# Refining a minibinder against restriction endonuclease subunit S

The target was restriction endonuclease subunit S from Streptococcus suis, or possibly one domain of it. Its binding site combined an N-terminal loop with a largely hydrophobic helical surface.

Target sequence: MTKEKSTVPRLRFPGFTDAWKQRKLGEVADFSIKTNSLSRDKLSSYFYEVQNIHYGDILTKYDAILDVCNKELPSIIGSTISDFADALLSEGDIVFADAAEDSTVGKAIEVRNFKGKNVVSGLHTIVARPKVSYAPYYLGYLINSTAYHNQILPLMQGTKVSSISKANLKSTTVVFPTLPEQEAIGSFFSDLDQLITLHQRK

Starting minibinder, 76 residues: SKFARFTRKILDHIFDVKDENESYSDEEIEEVYDLKEEIEEELEKVLKEEETEDTKIELEILKKQLLGFRPVVSSR

Backbone model:
């Protein structure tokens, strides 16, 4: 009896008319990717073989899309690839910050453009690895929308440090237009964010 | 920046979905047109200030994409 709910966006590129089907995140992503619990004193700006995504950087430094090659990520001091081989992130992985001191808990990034770099997910992070194809950047922008974050707000626990669980994230819903429409949305926001960056450097 | 605020507003208009059987009000549709007009005005200011021809071309492409957005008019 669990037919996918059909929704319609308020604003749309021309040429698209299909309804957007809702899916539970737990049905479309694998949450079994390992994370570590390394504090910042185990991380360095000096290069080592494995780079790390710390939740504090998700909350304060990174945008919806983390471009690994073009961002300065800390390395795990003394790390080798063999120590972390089964925890490496992949193109299109989504990484959530599962703790914060405010309502930004559940802010997430889509990780892209590794260019051979080895990255793992660290303290207070949850990795969702999509099991379905999606257009680049699409999920990063969807998950950072107000509509998605409003699903996180009632699931938060704690008053000083808020947290969310894998079970909470699995219960949230995401929407999937056709791949061409996802491509239009993802590329538009990626281009717009690049423009903002260029203009701010003037 | 104004563009960061605009990015947020556009994102939220796209992903603030309704059940396919619900209608957007005339007021909600007008909000979209007001937003597009405001963004177009700001893009024109940036275009006038930009000196680099390649960047002007990229800005014109982005403006065309932005102006291509339209509110979904419910088909009943």
């Amino acid at each position: 009896m669990t037919k996918e709910k059909s929704t319609v966006p308020r604003l749309r590129f021309p040429g698209f008319t299909d309804a957007w089907k809702q899916r539970k995140l737990g049905e479309v992503a694998d949450f079994s990717i390992k994370t570590n619990s390394l504090s910042r004193d185990k991380l360095s700006s000096y290069f080592y073989e494995v780079q790390n995504i710390h939740y504090g950087d998700i909350l304060t430094k990174y945008d919806a899309i983390l471009d690994v090659c073009n961002k300065e990520l800390p390395s795990i001091i003394g790390s080798t690839i063999s120590d972390f081989a089964d925890a490496l992130l992949s193109e299109g992985d989504i990484v959530f910050a599962d703790a914060a001191e405010d309502s930004t808990v559940g802010k997430a990034i889509e990780v892209r453009n590794f260019k051979g770099k080895n990255v793992v997910s660290g303290l207070h992070t949850i990795v969702a690895r999509p099991k379905v194809s999606y257009a680049p950047y699409y999920l990063g922008y969807l998950i950072n929308s107000t509509a998605y974050h409003n699903q996180i707000l009632p699931l938060m626990q704690g008053t000083k440090v808020s947290s969310i669980s894998k079970a909470n994230l699995k219960s949230t819903t995401v929407v999937f237009p056709t791949l061409p429409e996802q491509e239009a949305i993802g590329s538009f926001f990626s281009d717009l964010d690049q423009l903002i960056t260029l203009h701010q450097r003037k | 920046s104004k563009f960061a605020r605009f990015t947020r507003k556009i994102l939220d208009h796209i992903f603030d979905v309704k059940d396919e059987n619900e209608s957007y009000s005339d007021e909600e549709i007008e909000e979209v047109y007001d937003l597009k007009e405001e963004i177009e005005e700001e893009l024109e200011k940036v275009l006038k200030e930009e000196e680099t021809e390649d960047t002007k071309i990229e800005l014109e492409i982005l403006k065309k994409q932005l102006l291509g957005f339209r509110p979904v008019v419910s088909s009943r």

All structures and binding effects were computed, not measured. Each round modified the best design so far, the baseline, and replacements were carried forward only where stated.

## Round 1: P71K+V72I

In the binder's C-terminal loop, P71 grazed target R10 and L11. Binder V72 packed against target V8, P9 and R12 and paired its backbone with R10.

Variant P71K+V72I behaved in the prediction as a compromised binder. K71 found no steady partner, and I72 packed only against target R10, without the backbone hydrogen bond. Either replacement may have shifted the loop out of register.

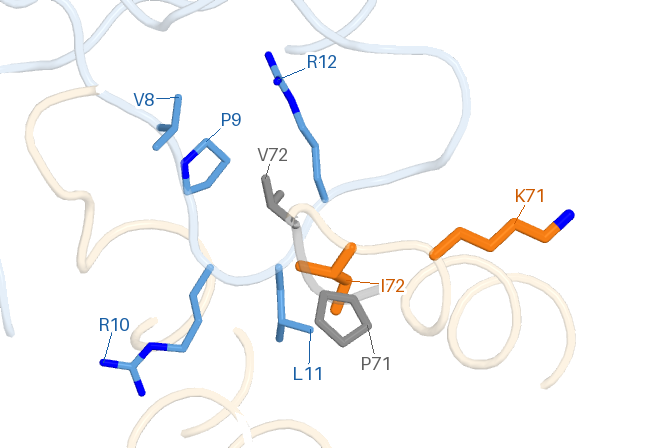
V72I and P71K beside target V8 through R12, with old side chains gray, new ones orange and target residues blue. In every panel, a dashed line is a polar contact in that particular model; the discussion ignores those that don't recur across predictions.

## Round 2: S1R+E20K+L43P

Binder S1 brushed target I196 and Q200, E20 paired its backbone with target S6, and L43 in helix 2 had no steady contact.

Judged against the baseline, the variant's predicted hold was looser. K20 preserved the pairing and R1 remained peripheral, but helix 2 lost packing against target L11 and H199. Proline, which interrupts helical hydrogen bonding, was a plausible cause.

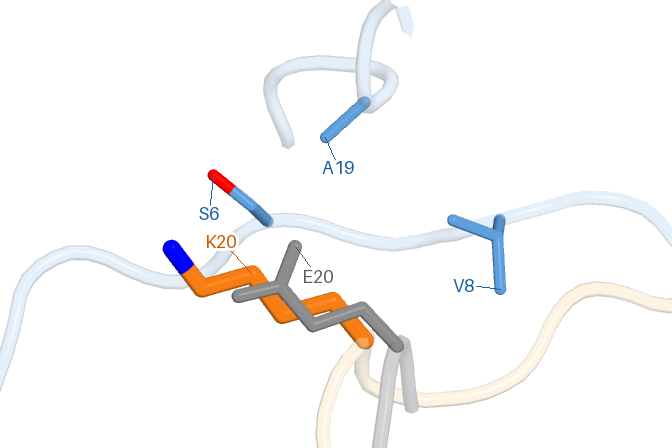
E20K beside target S6, V8 and A19.

## Round 3: F15R+L66M+G68D

Binder F15, on helix 1, sat in a pocket of target W20, Y138, L142, S145, V175 and I185. On binder helix 3, L66 grazed target F188, and G68 grazed target R12 and P14.

The variant was predicted to engage far less strongly than the baseline. No reliable bound arrangement emerged. Burying arginine among hydrophobic residues was probably costly, although its effect was not isolated.

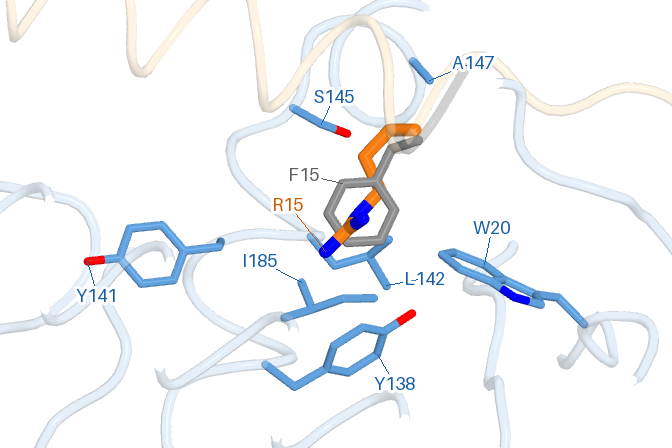
F15R with target W20, Y138, L142 and I185.

## Round 4: F15Y+L62F+F69D

Binder F15 occupied that pocket, L62 on helix 3 touched target F188, L192 and L195, and loop residue F69 contacted target L11, R12, F13 and F188.

This variant was modelled as a compromised binder. Y15 hydrogen-bonded to target Y138, but F62 lost target L195 and D69 merely brushed target P14. Binder R70 also lost its backbone bond to target R12. Aspartate likely suited the hydrophobic patch poorly.

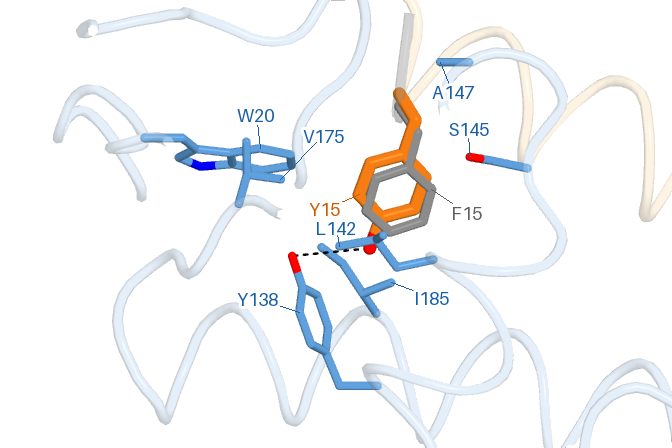
F15Y with target W20, Y138, L142 and V175.

## Round 5: F15L+E31L+P71R

Besides pocket residue F15 and lightly engaged P71, this round changed binder E31 on helix 2, which formed a salt bridge with target R10.

The predicted hold was far looser than the baseline's, and the binder could not be placed with confidence. Removing the salt bridge, the aromatic ring or both may have been responsible.

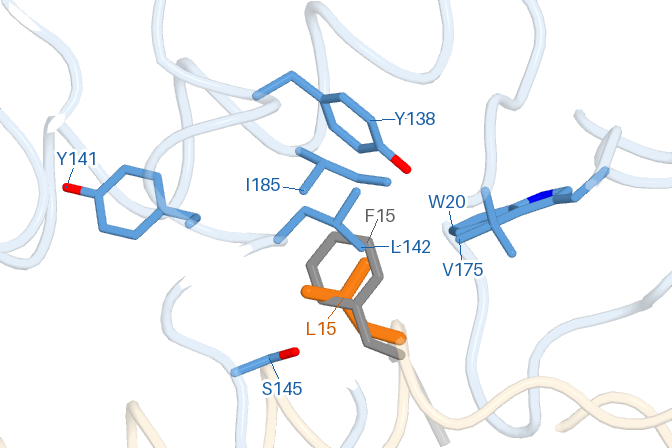
F15L with target W20, Y138, Y141 and L142.

## Round 6: S1Q+F15S

Binder S1 lay at the interface's edge, while F15 filled the pocket beside target W20.

The S1Q+F15S variant was expected to engage less strongly than the baseline. Q1 stayed peripheral, and S15 only grazed target L142, S145 and A147. Serine was probably too small and polar to fill the space.

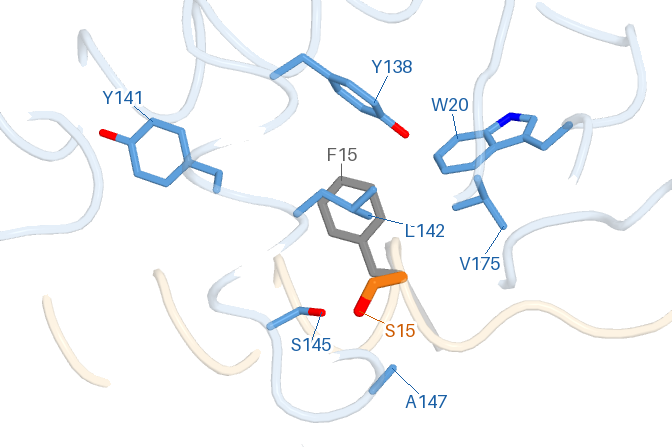
F15S with target W20, L142, S145 and A147.

## Round 7: I14K+E20L

Binder I14, on helix 1, rested against target L11, W20 and F189, while loop residue E20 paired with target S6.

Variant I14K+E20L behaved computationally as a weaker binder. K14 hydrogen-bonded to the backbone of target L11 and packed against target W20, I185 and F189. L20 touched target S6 and A19 without the backbone bond. That loss, or lysine's charge in nonpolar surroundings, may have outweighed the gains.

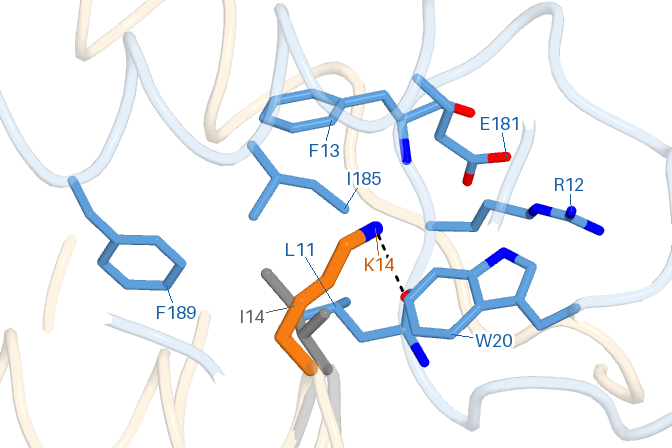
I14K with target L11, W20, I185 and F189.

## Round 8: T7W+D12Y+E20L

On binder helix 1, T7 touched target F189 and L192, and D12 hydrogen-bonded to the backbone and side chain of target T146. Binder E20 paired with target S6.

Against the baseline, the computed hold was looser. W7 additionally reached target I196 and L20 kept its pairing, but Y12 only packed against target T146 and A147. Added bulk apparently could not replace aspartate's hydrogen bonds.

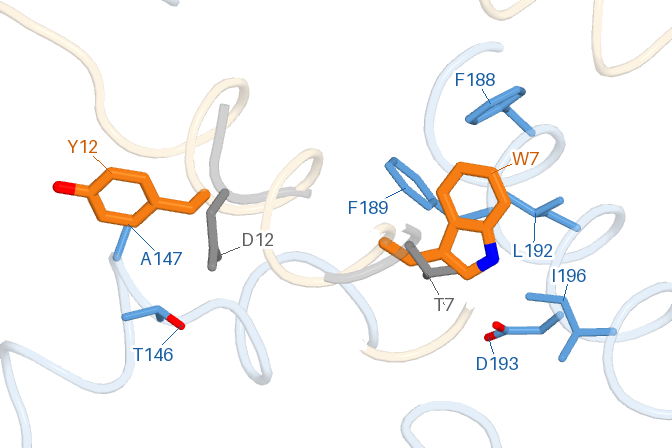
T7W and D12Y with target T146, A147, F189, L192 and I196.

## Round 9: F3L+R8V

On binder helix 1, F3 leaned on target I196, and R8 hydrogen-bonded to the backbone of target N144.

The variant was predicted to engage about as strongly as the baseline, which stayed in place. Binder L3 and A4 both touched target I196, while the new valine had no steady partner. Neither the ring nor arginine's bond seemed essential.

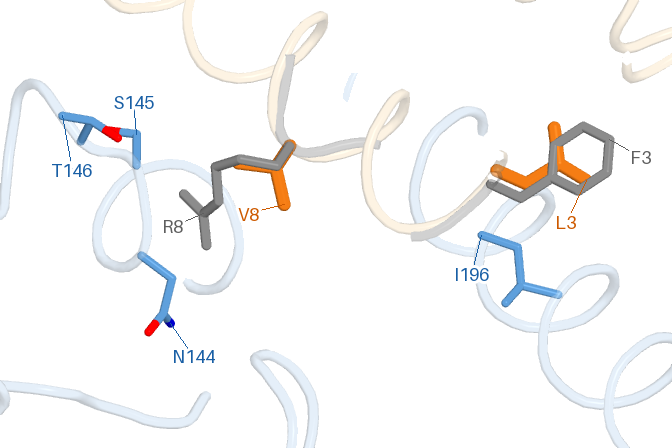
F3L and R8V with target N144, T146 and I196.

## Round 10: I10L+E58L

Binder I10, on helix 1, contacted target F188 and F189, whereas E58 on helix 3 scarcely reached target L198.

Variant I10L+E58L behaved in the prediction as an improved binder and became the baseline. L10 kept the same aromatic partners, and L58 settled against target D191, Q194 and L195. Exchanging an acid for leucine near target D191 plausibly eased repulsion and added packing, though neither replacement was tested alone.

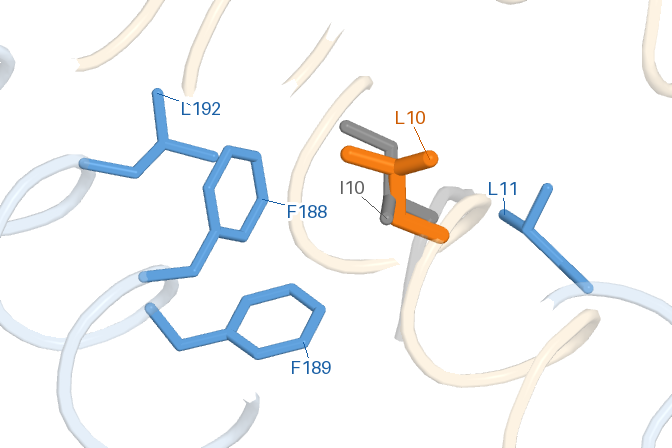
I10L with target L11, F188, F189 and L192.

## Round 11: L10I+L58E+V72L

This round reverted both new leucines, which lay against the target's C-terminal helix, and changed binder V72, then touching target R10 and R12.

The predicted hold was far looser than the baseline's. I10 lost target F188 and E58 had no steady contact, while L72 retained backbone pairing with target R10. Lost leucine packing likely mattered, although V72L may have contributed.

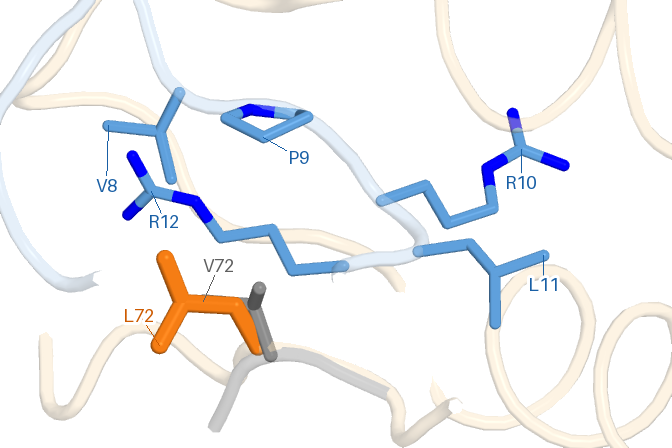
V72L with target V8, R10 and R12.

## Round 12: E31R+L58M

Binder E31 formed the salt bridge with target R10, and L58 contacted target D191, Q194 and L195.

The variant was modelled as engaging far less strongly than the baseline. R31 had no steady partner, M58 lost target D191, and binder H13 lost its hydrogen bonds to target R10. Charge reversal probably disturbed the surroundings of that arginine, despite a new salt bridge from binder D16.

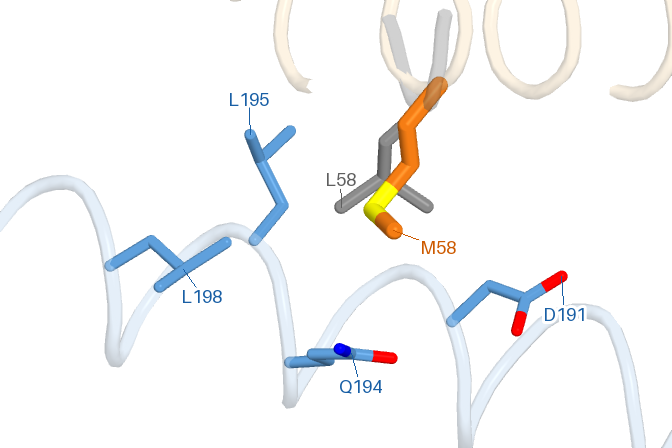
L58M with target D191, Q194, L195 and L198.

## Round 13: H13L+F69M

Binder H13, on helix 1, hydrogen-bonded to target R10 and packed against it and target L11. Binder F69 touched target L11, R12, F13 and F188.

Variant H13L+F69M was predicted to be an improved binder and became the baseline. L13 kept the packing and made backbone hydrogen bonds with target R10 and L11, while M69 retained only target L11 and F13. Better backbone pairing may have helped, but the contacts did not clearly explain the gain.

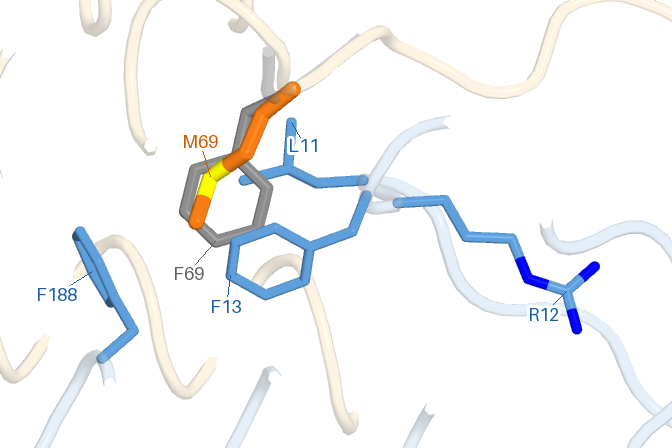
F69M with target L11, R12, F13 and F188.

## Round 14: F3L+R8K+V46F

Binder F3 touched target L195 and I196, R8 bonded to the backbone of target N144, and V46 on helix 2 met target H199.

Judged against the baseline, the computed hold was firmer, and all three replacements were kept. L3 retained target I196, K8 hydrogen-bonded to target T146, and F46 spanned target L195 and H199. Since F3L+R8V had been neutral, the larger ring or lysine's bond seemed the likelier contributor.

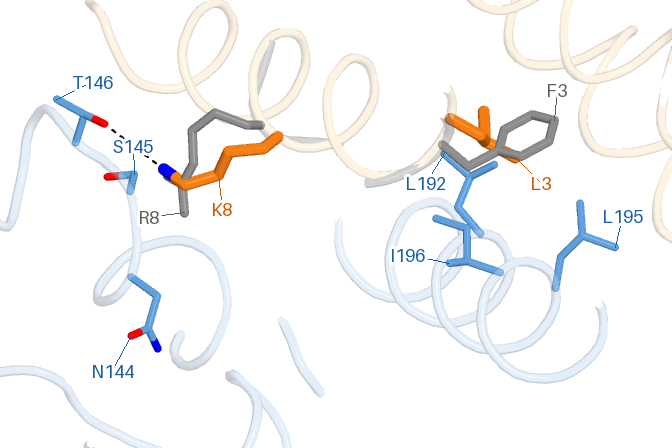
F3L and R8K with target N144, T146, L195 and I196.

## Round 15: L43I+L59N

Binder L43 grazed target L192 and L195, while L59 on helix 3 packed against target L195.

The variant was predicted to engage less strongly than the baseline. I43 packed against target L192 and L195, but N59 had no steady contact. Losing leucine's nonpolar surface probably cost more than isoleucine supplied.

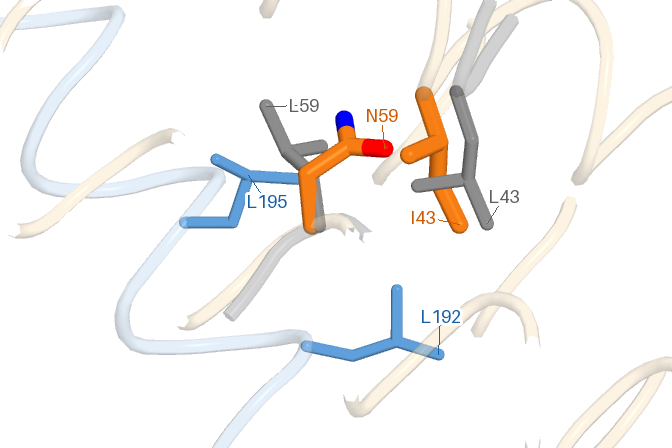
L43I and L59N with target L192 and L195.

## What this target wants from a binder

The best design carried F3L+R8K+I10L+H13L+V46F+E58L+F69M. It was predicted to bind far better than the start, with a confidently modelled interface.

Final sequence: SKLARFTKKLLDLIFDVKDENESYSDEEIEEVYDLKEEIEEELEKFLKEEETEDTKILLEILKKQLLGMRPVVSSR

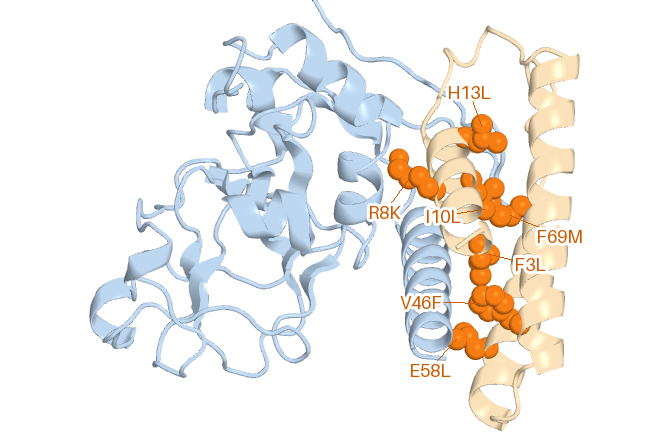
The final complex, with the target pale blue, the binder pale orange and side chains differing from the start as orange spheres.

The predictions favored a hydrophobic face on binder helix 1: L10, L11 and I14 around target F189, and F15 in the pocket beside target W20. They also favored nonpolar side chains at binder positions 46, 58, 59 and 62 along the target's C-terminal helix, and at 13 and 69 against its N-terminal loop.

Favored designs kept acidic binder residues E31 and D12 facing target R10 and T146, respectively, along with backbone pairing from binder K18, E20, R70 and V72 to the target loop. Binder positions 3 and 8 were more tolerant.

Because replacements came in groups, individual preferences remained inferences. Within that limit, the predictions argued against charge at binder positions 14, 15, 58 and 69, small polar residues at 15 and 59, proline in helix 2, and loss of the acid at 12 or 31.